The target is a phage head-tail adaptor from Pseudoalteromonas, possibly a single domain of it, and the binder is a 74-residue minibinder. All structures and binding effects here are model predictions, so experiments could show something different.

Target sequence: MYRLRASQKRHRAKLFNEEKVQGKRGDSKKLVLLSTVKGLFIKKRGDKDSTDSLEVSTAQATFSCDYRANFESVVCIEVGGIRYNVSDVTNVDLANVKLMFDLERNL

Starting design: GEYEDVKVEVTPALPIEELSDLAEKYLDPDYLWDVYPDPKGTKSIIEIEFLKKSKKNFLKFLKELKKYGKVRVN

The predicted pose of the binder on its target:
């Protein structure tokens, strides 16, 4: 299956890329809203009920949406008011149909 | 068919947050929509999916969007 069905696109996300901003004290980086899209958000791990949760310092999730080349530069995704860092971006099957973002944030 | 898929382009580019806010106002929750810029950054794009029988809010959205620039529907 190459693309998400409309019924799977239940979560709206804000996709941010990063722009370098020159300032008084040298260069800094700024998150810039690139896109607002619907996709599929799946939480993977970070459950505090698990014994491993005491040793796990990150929450992990995925967000999948329709492929757009601009989105390969996305570094941060906000879903449900929570910002996640993008640890990897996958063009599923290299087919230019579906992107999958691996997400993590510090707990 | 049951659904329409349309691609709406506004020129010059509208800030993505502003176009997203307009879409939330007129298209949520009944319509699926995605907002993004074109690769050159000269226009803003919203892709919209809706039931063919329920196009009233899409037409209202277009009317409002035309206040912001040149609108093309594909």
């Amino acid at each position: 299956m190459y693309r998400l069905r409309a019924s799977q696109k239940r979560h709206r996300a804000k996709l941010f890329n990063e722009e370098k901003v020159q300032g008084k004290r040298g260069d800094s980086k700024k998150l810039v809203l690139l896109s607002t899209v619907k996709g599929l958000f799946i939480k993977k791990r970070g459950d505090k009920d698990s014994t491993d949760s005491l040793e796990v310092s990150t929450a992990q999730a995925t967000f999948s949406c329709d492929y757009r080349a601009n989105f390969e530069s996305v570094v941060c995704i906000e879903v449900g008011g929570i910002r996640y860092n993008v640890s990897d971006v996958t063009n599923v099957d290299l087919a230019n149909v579906k992107l999958m973002f691996d997400l993590e944030r510090n707990l | 068919g049951e659904y329409e898929d349309v691609k709406v382009e506004v020129t010059p580019a509208l800030p993505i947050e502003e176009l997203s806010d307009l879409a939330e106002k007129y298209l949520d929750p009944d319509y699926l929509w995605d907002v993004y810029p074109d690769p050159k950054g000269t226009k803003s794009i919203i892709e919209i999916e809706f039931l063919k029988k329920s196009k009233k809010n899409f037409l209202k959205f277009l009317k409002e969007l035309k206040k912001y620039g040149k609108v093309r529907v594909n």

The binder's second strand lies along a target strand, with its Val35 hydrogen-bonding through the backbone to the target's Ser35 and Thr36. Nearby, the binder's Leu32 rests against the target's Lys9 and Lys38. Its first helix covers the target's Leu33 to Thr36, while its Asp28 forms a salt bridge with the target's Arg12, and its Asp34 and Glu47 with the target's Arg68. Each trial modifies the current lead, the best design so far, and is compared with it.

Problem: Is L32Y predicted to give a better binder than the starting design?

Solution: No, a worse one is predicted. On the second strand, tyrosine keeps leucine's contacts with the target's Lys9 and Lys38, and adds packing and a hydrogen bond to its Ala6. The extra contacts bring no benefit, perhaps because the ring is too bulky here.

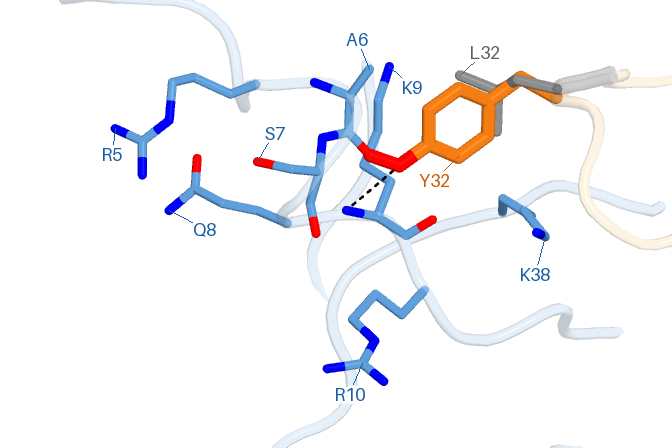
L32Y near the target's Ala6, Lys9 and Lys38, with the old side chain gray, the new one orange and target residues blue. In every panel, a dashed line is a polar contact in that particular model; a bond that most other predictions lack is treated as absent in the text.

Problem: Is the variant with I16M, D28Y and W33E expected to bind more strongly than the current lead?

Solution: No, it is expected to be far weaker, and no reliable complex emerges. The substitutions alter helix packing on the target's Leu33 to Ser35, remove a loop's salt bridge to its Arg12, and strip a large strand side chain from its Arg12 and Thr36. Any of these could be responsible.

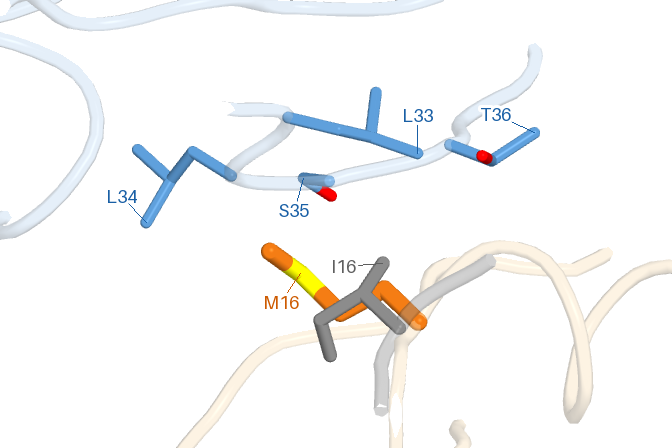
I16M laid onto the earlier pose, beside the target's Leu33 to Thr36.

Problem: Evaluate how L32A affects predicted binding.

Solution: It probably outperforms the current lead by a wide margin, and takes its place. Alanine touches the target's Ala6 and Lys9, giving up Lys38. The binder's Tyr3 now reaches that Ala6 too, and its Glu17 and Asp21 form salt bridges with the target's Lys14 and Arg12. Some contacts go, including the bridge from the binder's Asp28 to Arg12. A small side chain plausibly lets the binder settle into a better fit.

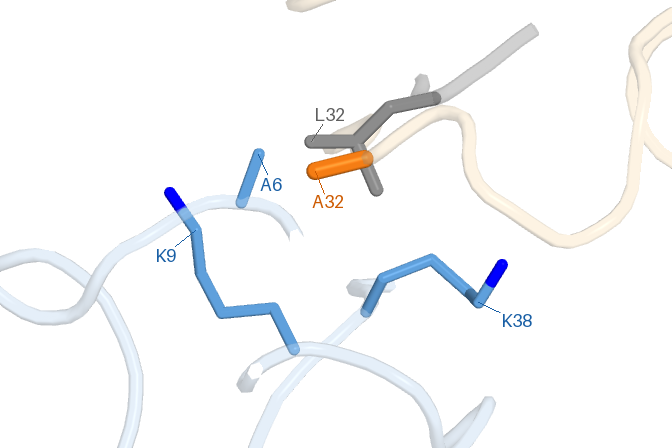
L32A beside the target's Ala6, Lys9 and Lys38.

Problem: Would F58Y hurt the binder's modelled grip?

Solution: Yes, it is predicted to weaken binding. Neither ring, on the second helix, makes steady contact with the target. The binder gains contacts with the target's Leu34, Asn70 and Phe71 but loses others at its Ala6, Arg12 and Lys38. The added hydroxyl may disturb the binder's own packing.

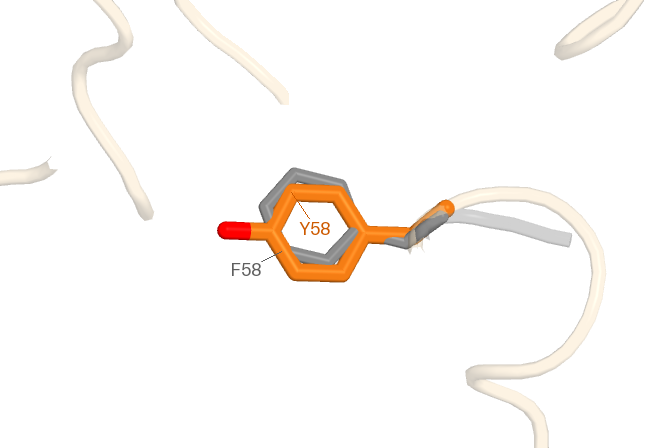
F58Y with the old binder laid onto the new pose and no target residue close enough to draw.

Problem: Would combining S20R, Y31F and Y36K give a better predicted binder?

Solution: No, a far worse one is predicted, with no dependable pose. In the current lead, the binder's Ser20 hydrogen-bonds to the target's Thr36, Tyr31 to its Lys38 through the backbone, and Tyr36 to its Arg68. Two new positive charges could be unwelcome on this basic surface, though no substitution is tested alone.

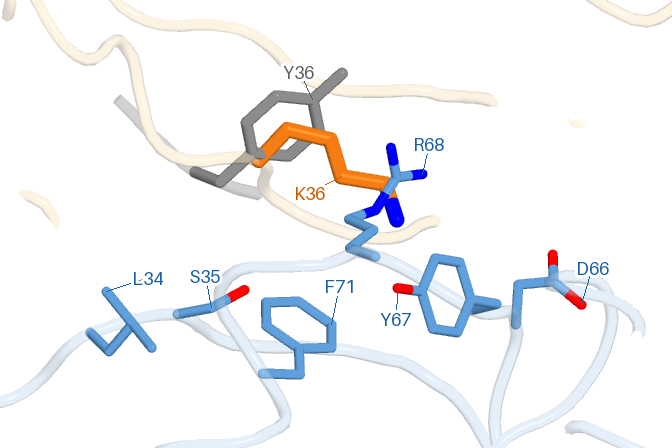
Y36K laid onto the earlier pose, near the target's Asp66, Arg68 and Phe71.

Problem: Is the K66R variant computed to be a stronger binder?

Solution: No, it is computed to be weaker. This second-helix position keeps its charge and has no steady target contact either way, yet the pose shifts. The binder's Asp28 replaces Asp21 as partner to the target's Arg12, and its Tyr3 leaves the target's Ala6. Local contacts do not explain the shift.

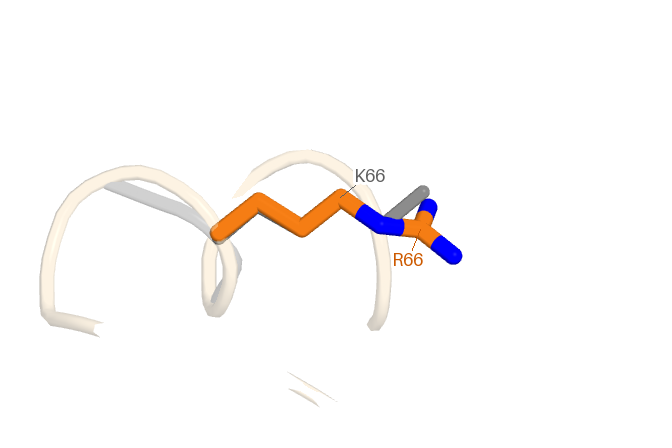
K66R with the old binder laid onto the new pose and no target residue in range.

Problem: Evaluate the predicted effect of D34V, S44V and S54I together.

Solution: The variant probably outperforms the current lead, and all three substitutions are carried forward. On the second strand, Asp34 bonded to the target's Arg68 and the backbone of its Lys38, but sat near its like-charged Asp66. Valine keeps only the packing on the target's Val37. Relief of repulsion may help, but positions 44 and 54, which make no steady target contact, could also contribute.

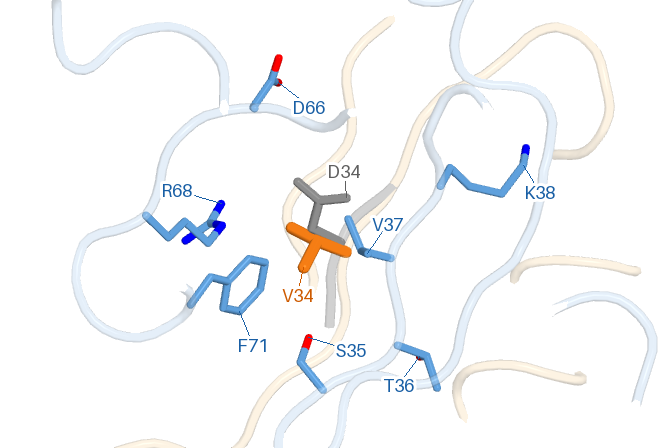
D34V among the target's Val37, Lys38, Asp66 and Arg68.

Problem: Would A32T be expected to hurt the binder's grip?

Solution: Yes, the predicted weakening is large. Threonine touches the target's Ala6 and Lys9 just as alanine does, while the binder's Glu17 loses contact with the target's Leu33. Given the results with leucine and tyrosine, even this modest branched side chain seems too large.

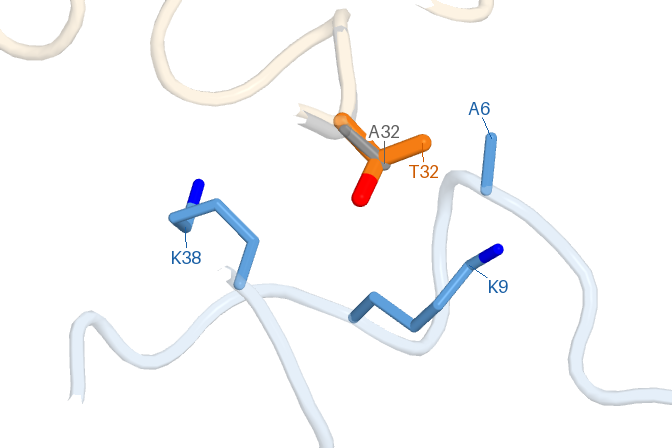
A32T next to the target's Ala6, Lys9 and Lys38.

Problem: Do P29Q, A32Y and E47Q together make a better predicted binder?

Solution: No, a much worse one is predicted, and its placement is uncertain. The binder's loop residue Pro29 only grazed the target's Arg10, but its Glu47 supplied a salt bridge to the target's Arg68. Losing that charge and putting a ring back at position 32 are both plausible causes.

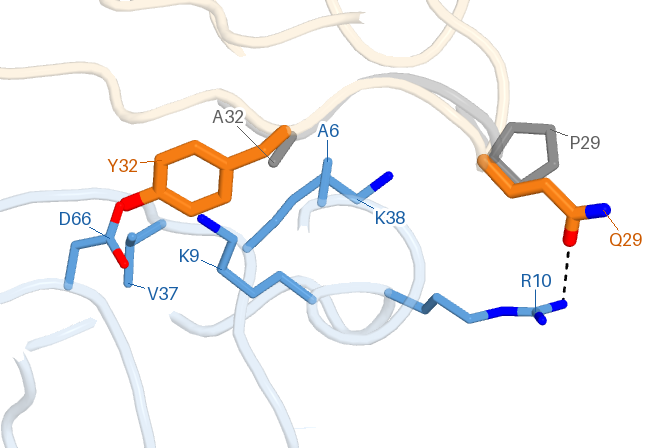
A32Y and P29Q near the target's Ala6, Lys9 and Arg10.

Problem: Is the V35L variant modelled as a stronger binder?

Solution: No, it is modelled as far weaker. The backbone hydrogen bonds to the target's Ser35 and Thr36 remain, and the binder's Tyr36 even gains one to the target's Arg68. The contacts leave the loss unexplained, though valine's natural preference for strands may matter.

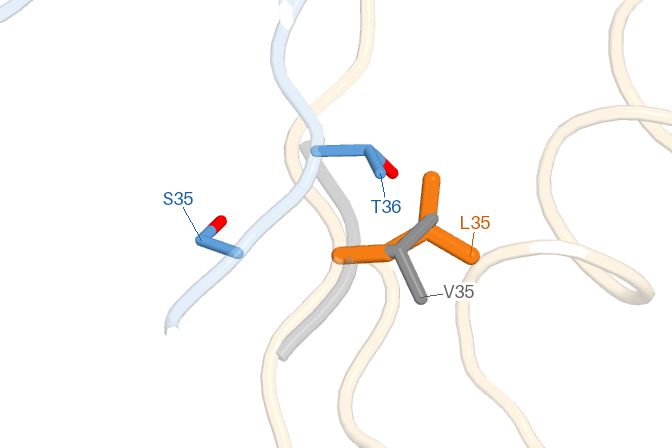
V35L opposite the target's Ser35 and Thr36.

Problem: Evaluate what D28G, Y36F and E49M do to predicted binding.

Solution: The variant probably falls far short of the current lead, and cannot be placed reliably. The binder gives up Asp28's salt bridge to the target's Lys38 and, on its third strand, Glu49's bridges to the target's Arg3 and Lys9. It also loses Tyr36's hydroxyl beside the target's Arg68. The missing charges are likely, but unproven, causes.

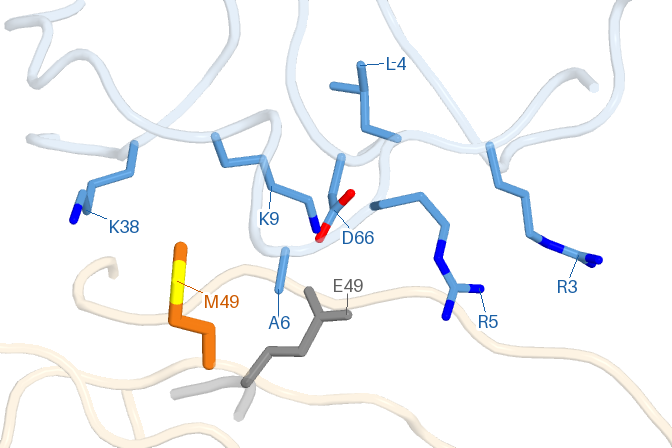
E49M near the target's Arg3, Ala6 and Lys9.

Problem: Would S20Q, E24Q and D28H together hurt the modelled grip?

Solution: Yes, binding is predicted to weaken greatly, and the binder docks differently. The original residues held the target's Thr36, Arg12 and Lys38, respectively. Now both helix glutamines meet its Arg68, Gln24 also bonds to its Asn70, and His28 has no steady partner. Removing two acids may release the binder from its original site.

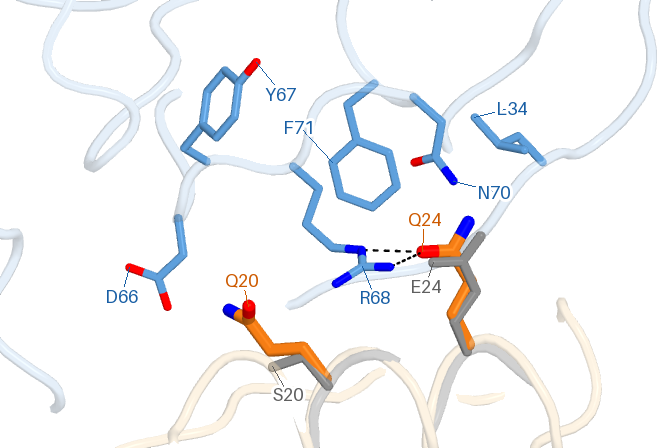
S20Q and E24Q near the target's Arg68 and Asn70, with the old binder laid onto the new pose.

Problem: Would F58L give a better predicted binder?

Solution: No, an equivalent one is predicted, so Phe58 stays. Neither residue steadily touches the target, though the binder's Glu49 gains a hydrogen bond to the backbone of the target's Ala6. Compared with tyrosine, leucine may be tolerated because it keeps this position nonpolar.

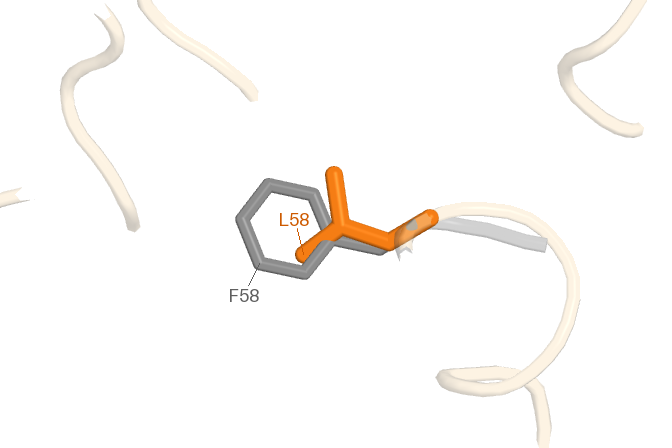
F58L, with no target residue near enough to be drawn.

Problem: Is the E49F variant expected to bind more strongly?

Solution: No, it is expected to be far weaker, with no trustworthy pose. The binder's Glu49 packs on the target's Ala6 and bridges its Arg3 and Lys9, which a bulky, uncharged ring cannot do. Those bridges seem to outweigh any repulsion from the target's nearby Asp66.

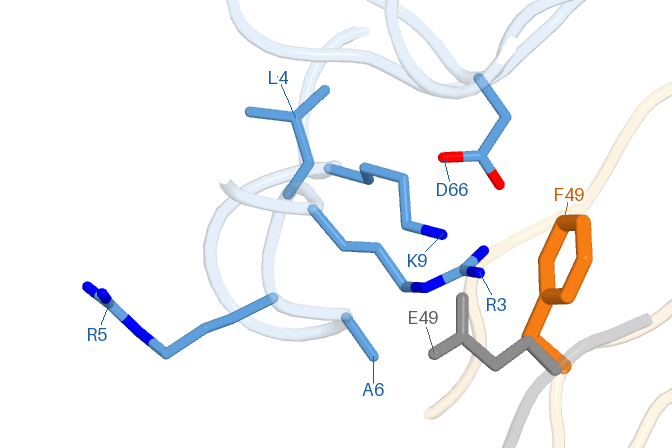
E49F beside the target's Arg3, Ala6, Lys9 and Asp66.

Problem: Evaluate the computed effect of I16L, A32V and V34L.

Solution: The variant probably underperforms the current lead by a long way. The binder's Leu16 keeps the target's Leu33 but loses its Thr36. Val32 retains alanine's partners, and Leu34 reaches beyond the target's Val37 to its Arg68 and Phe71. Extra bulk at position 32 fits the earlier losses, but the blame cannot be divided.

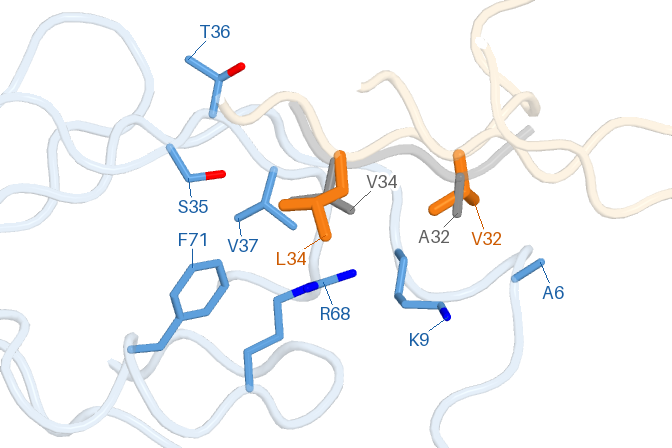
V34L and A32V near the target's Ala6, Lys9, Val37 and Arg68.

Problem: Would I16V, E24I and E47K be predicted to hurt the grip?

Solution: Yes, weaker binding is predicted. The binder's Val16 trades the target's Thr36 for its Ser35, Ile24 merely packs on the target's Arg12, and Lys47 loses touch with its Arg68. The binder's Asp21 also releases Arg12, although Asp28 picks it up. The net loss of salt bridges is a reasonable explanation.

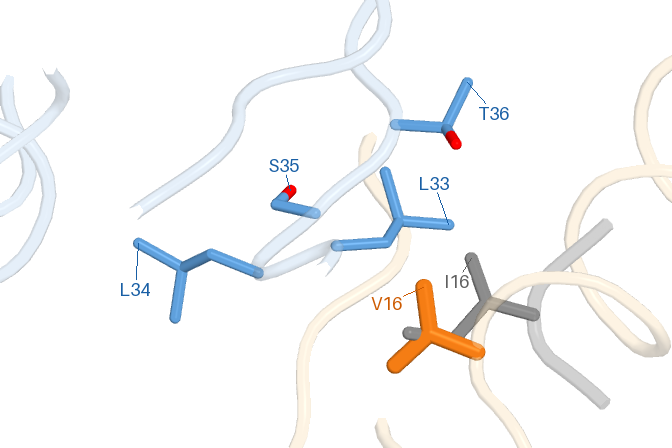
I16V against the target's Leu33 to Thr36.

Problem: Do E17L, D28Q and E49D yield a better modelled binder?

Solution: No, the model gives a far worse one and no convincing pose. The first two remove the acids paired with the target's Lys14 and Lys38. Aspartate at position 49 keeps the charge but may be too short to reach the target's Arg3 and Lys9, an idea this combination cannot confirm.

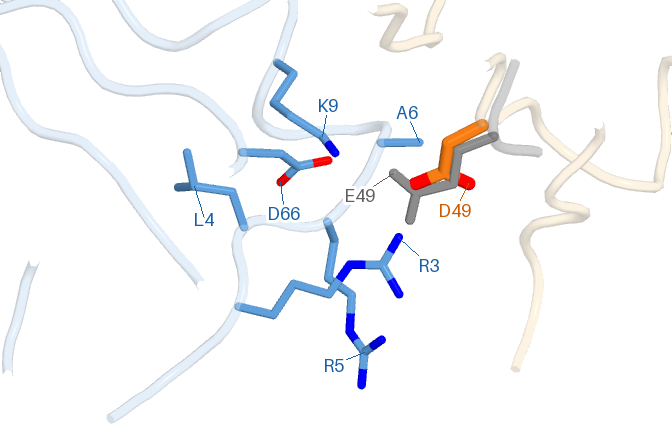
E49D laid onto the earlier pose, near the target's Arg3 and Lys9.

Problem: Is the V34Y variant predicted to be a stronger binder?

Solution: No, it is predicted to be much weaker. Tyrosine still packs on the target's Val37, but the binder's Trp33 and Tyr36 lose their packing on the target's Thr36 and Arg68, respectively. The large ring may push its strand neighbours out of place.

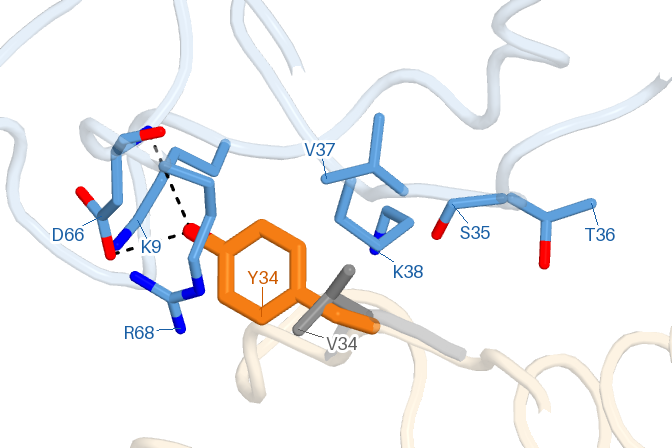
V34Y among the target's Thr36, Val37, Lys38 and Arg68.

Problem: Evaluate how I16V, E17L and P29Y affect expected binding.

Solution: The variant probably ranks far below the current lead. The binder's Val16 again swaps the target's Thr36 for Ser35, and Tyr29 packs on the target's Arg10. Leu17 still touches the target's Lys14 but loses the salt bridge and the contact with its Leu33. That lost charge pair may matter, though it is not isolated.

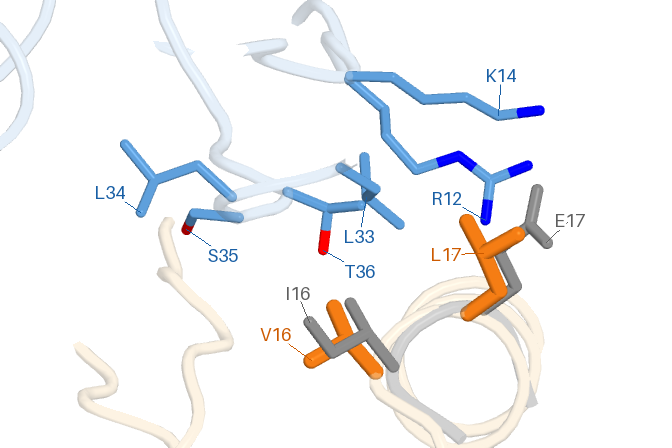
I16V and E17L beside the target's Lys14 and Leu33 to Thr36.

The best design overall carries L32A, D34V, S44V and S54I. It is predicted to bind far better than the starting design, and its interface is modelled with confidence.

Final design: GEYEDVKVEVTPALPIEELSDLAEKYLDPDYAWVVYPDPKGTKVIIEIEFLKKIKKNFLKFLKELKKYGKVRVN

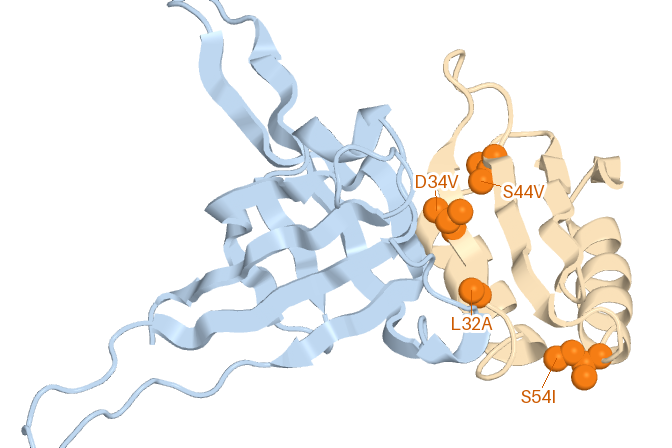
The whole final complex, with the target pale blue, the binder pale orange and side chains that differ from the start as orange spheres.

The predictions favor a binder strand paired with the target's Ser35 to Lys38 and carrying compact side chains at key points. The clearest preferences are alanine at binder position 32, against the target's Ala6 and Lys9, and valine over leucine at 35. At 34, facing the target's Val37, valine is strongly preferred to tyrosine. The binder's Ile16, Ser20, Trp33 and Tyr36 supply packing around this strand, although none was changed alone.

Around that core, the predictions favor acids facing the target's basic residues: Glu49 for Arg3 and Lys9, Glu17 for Lys14, Asp21 and Glu24 for Arg12, Asp28 for Lys38, and Glu47 for Arg68. Only Glu49 is supported by a single substitution. They disfavor removing these charges, enlarging positions 32, 34 or 35, and assuming that more contacts, or a conservative change away from the interface, must be harmless.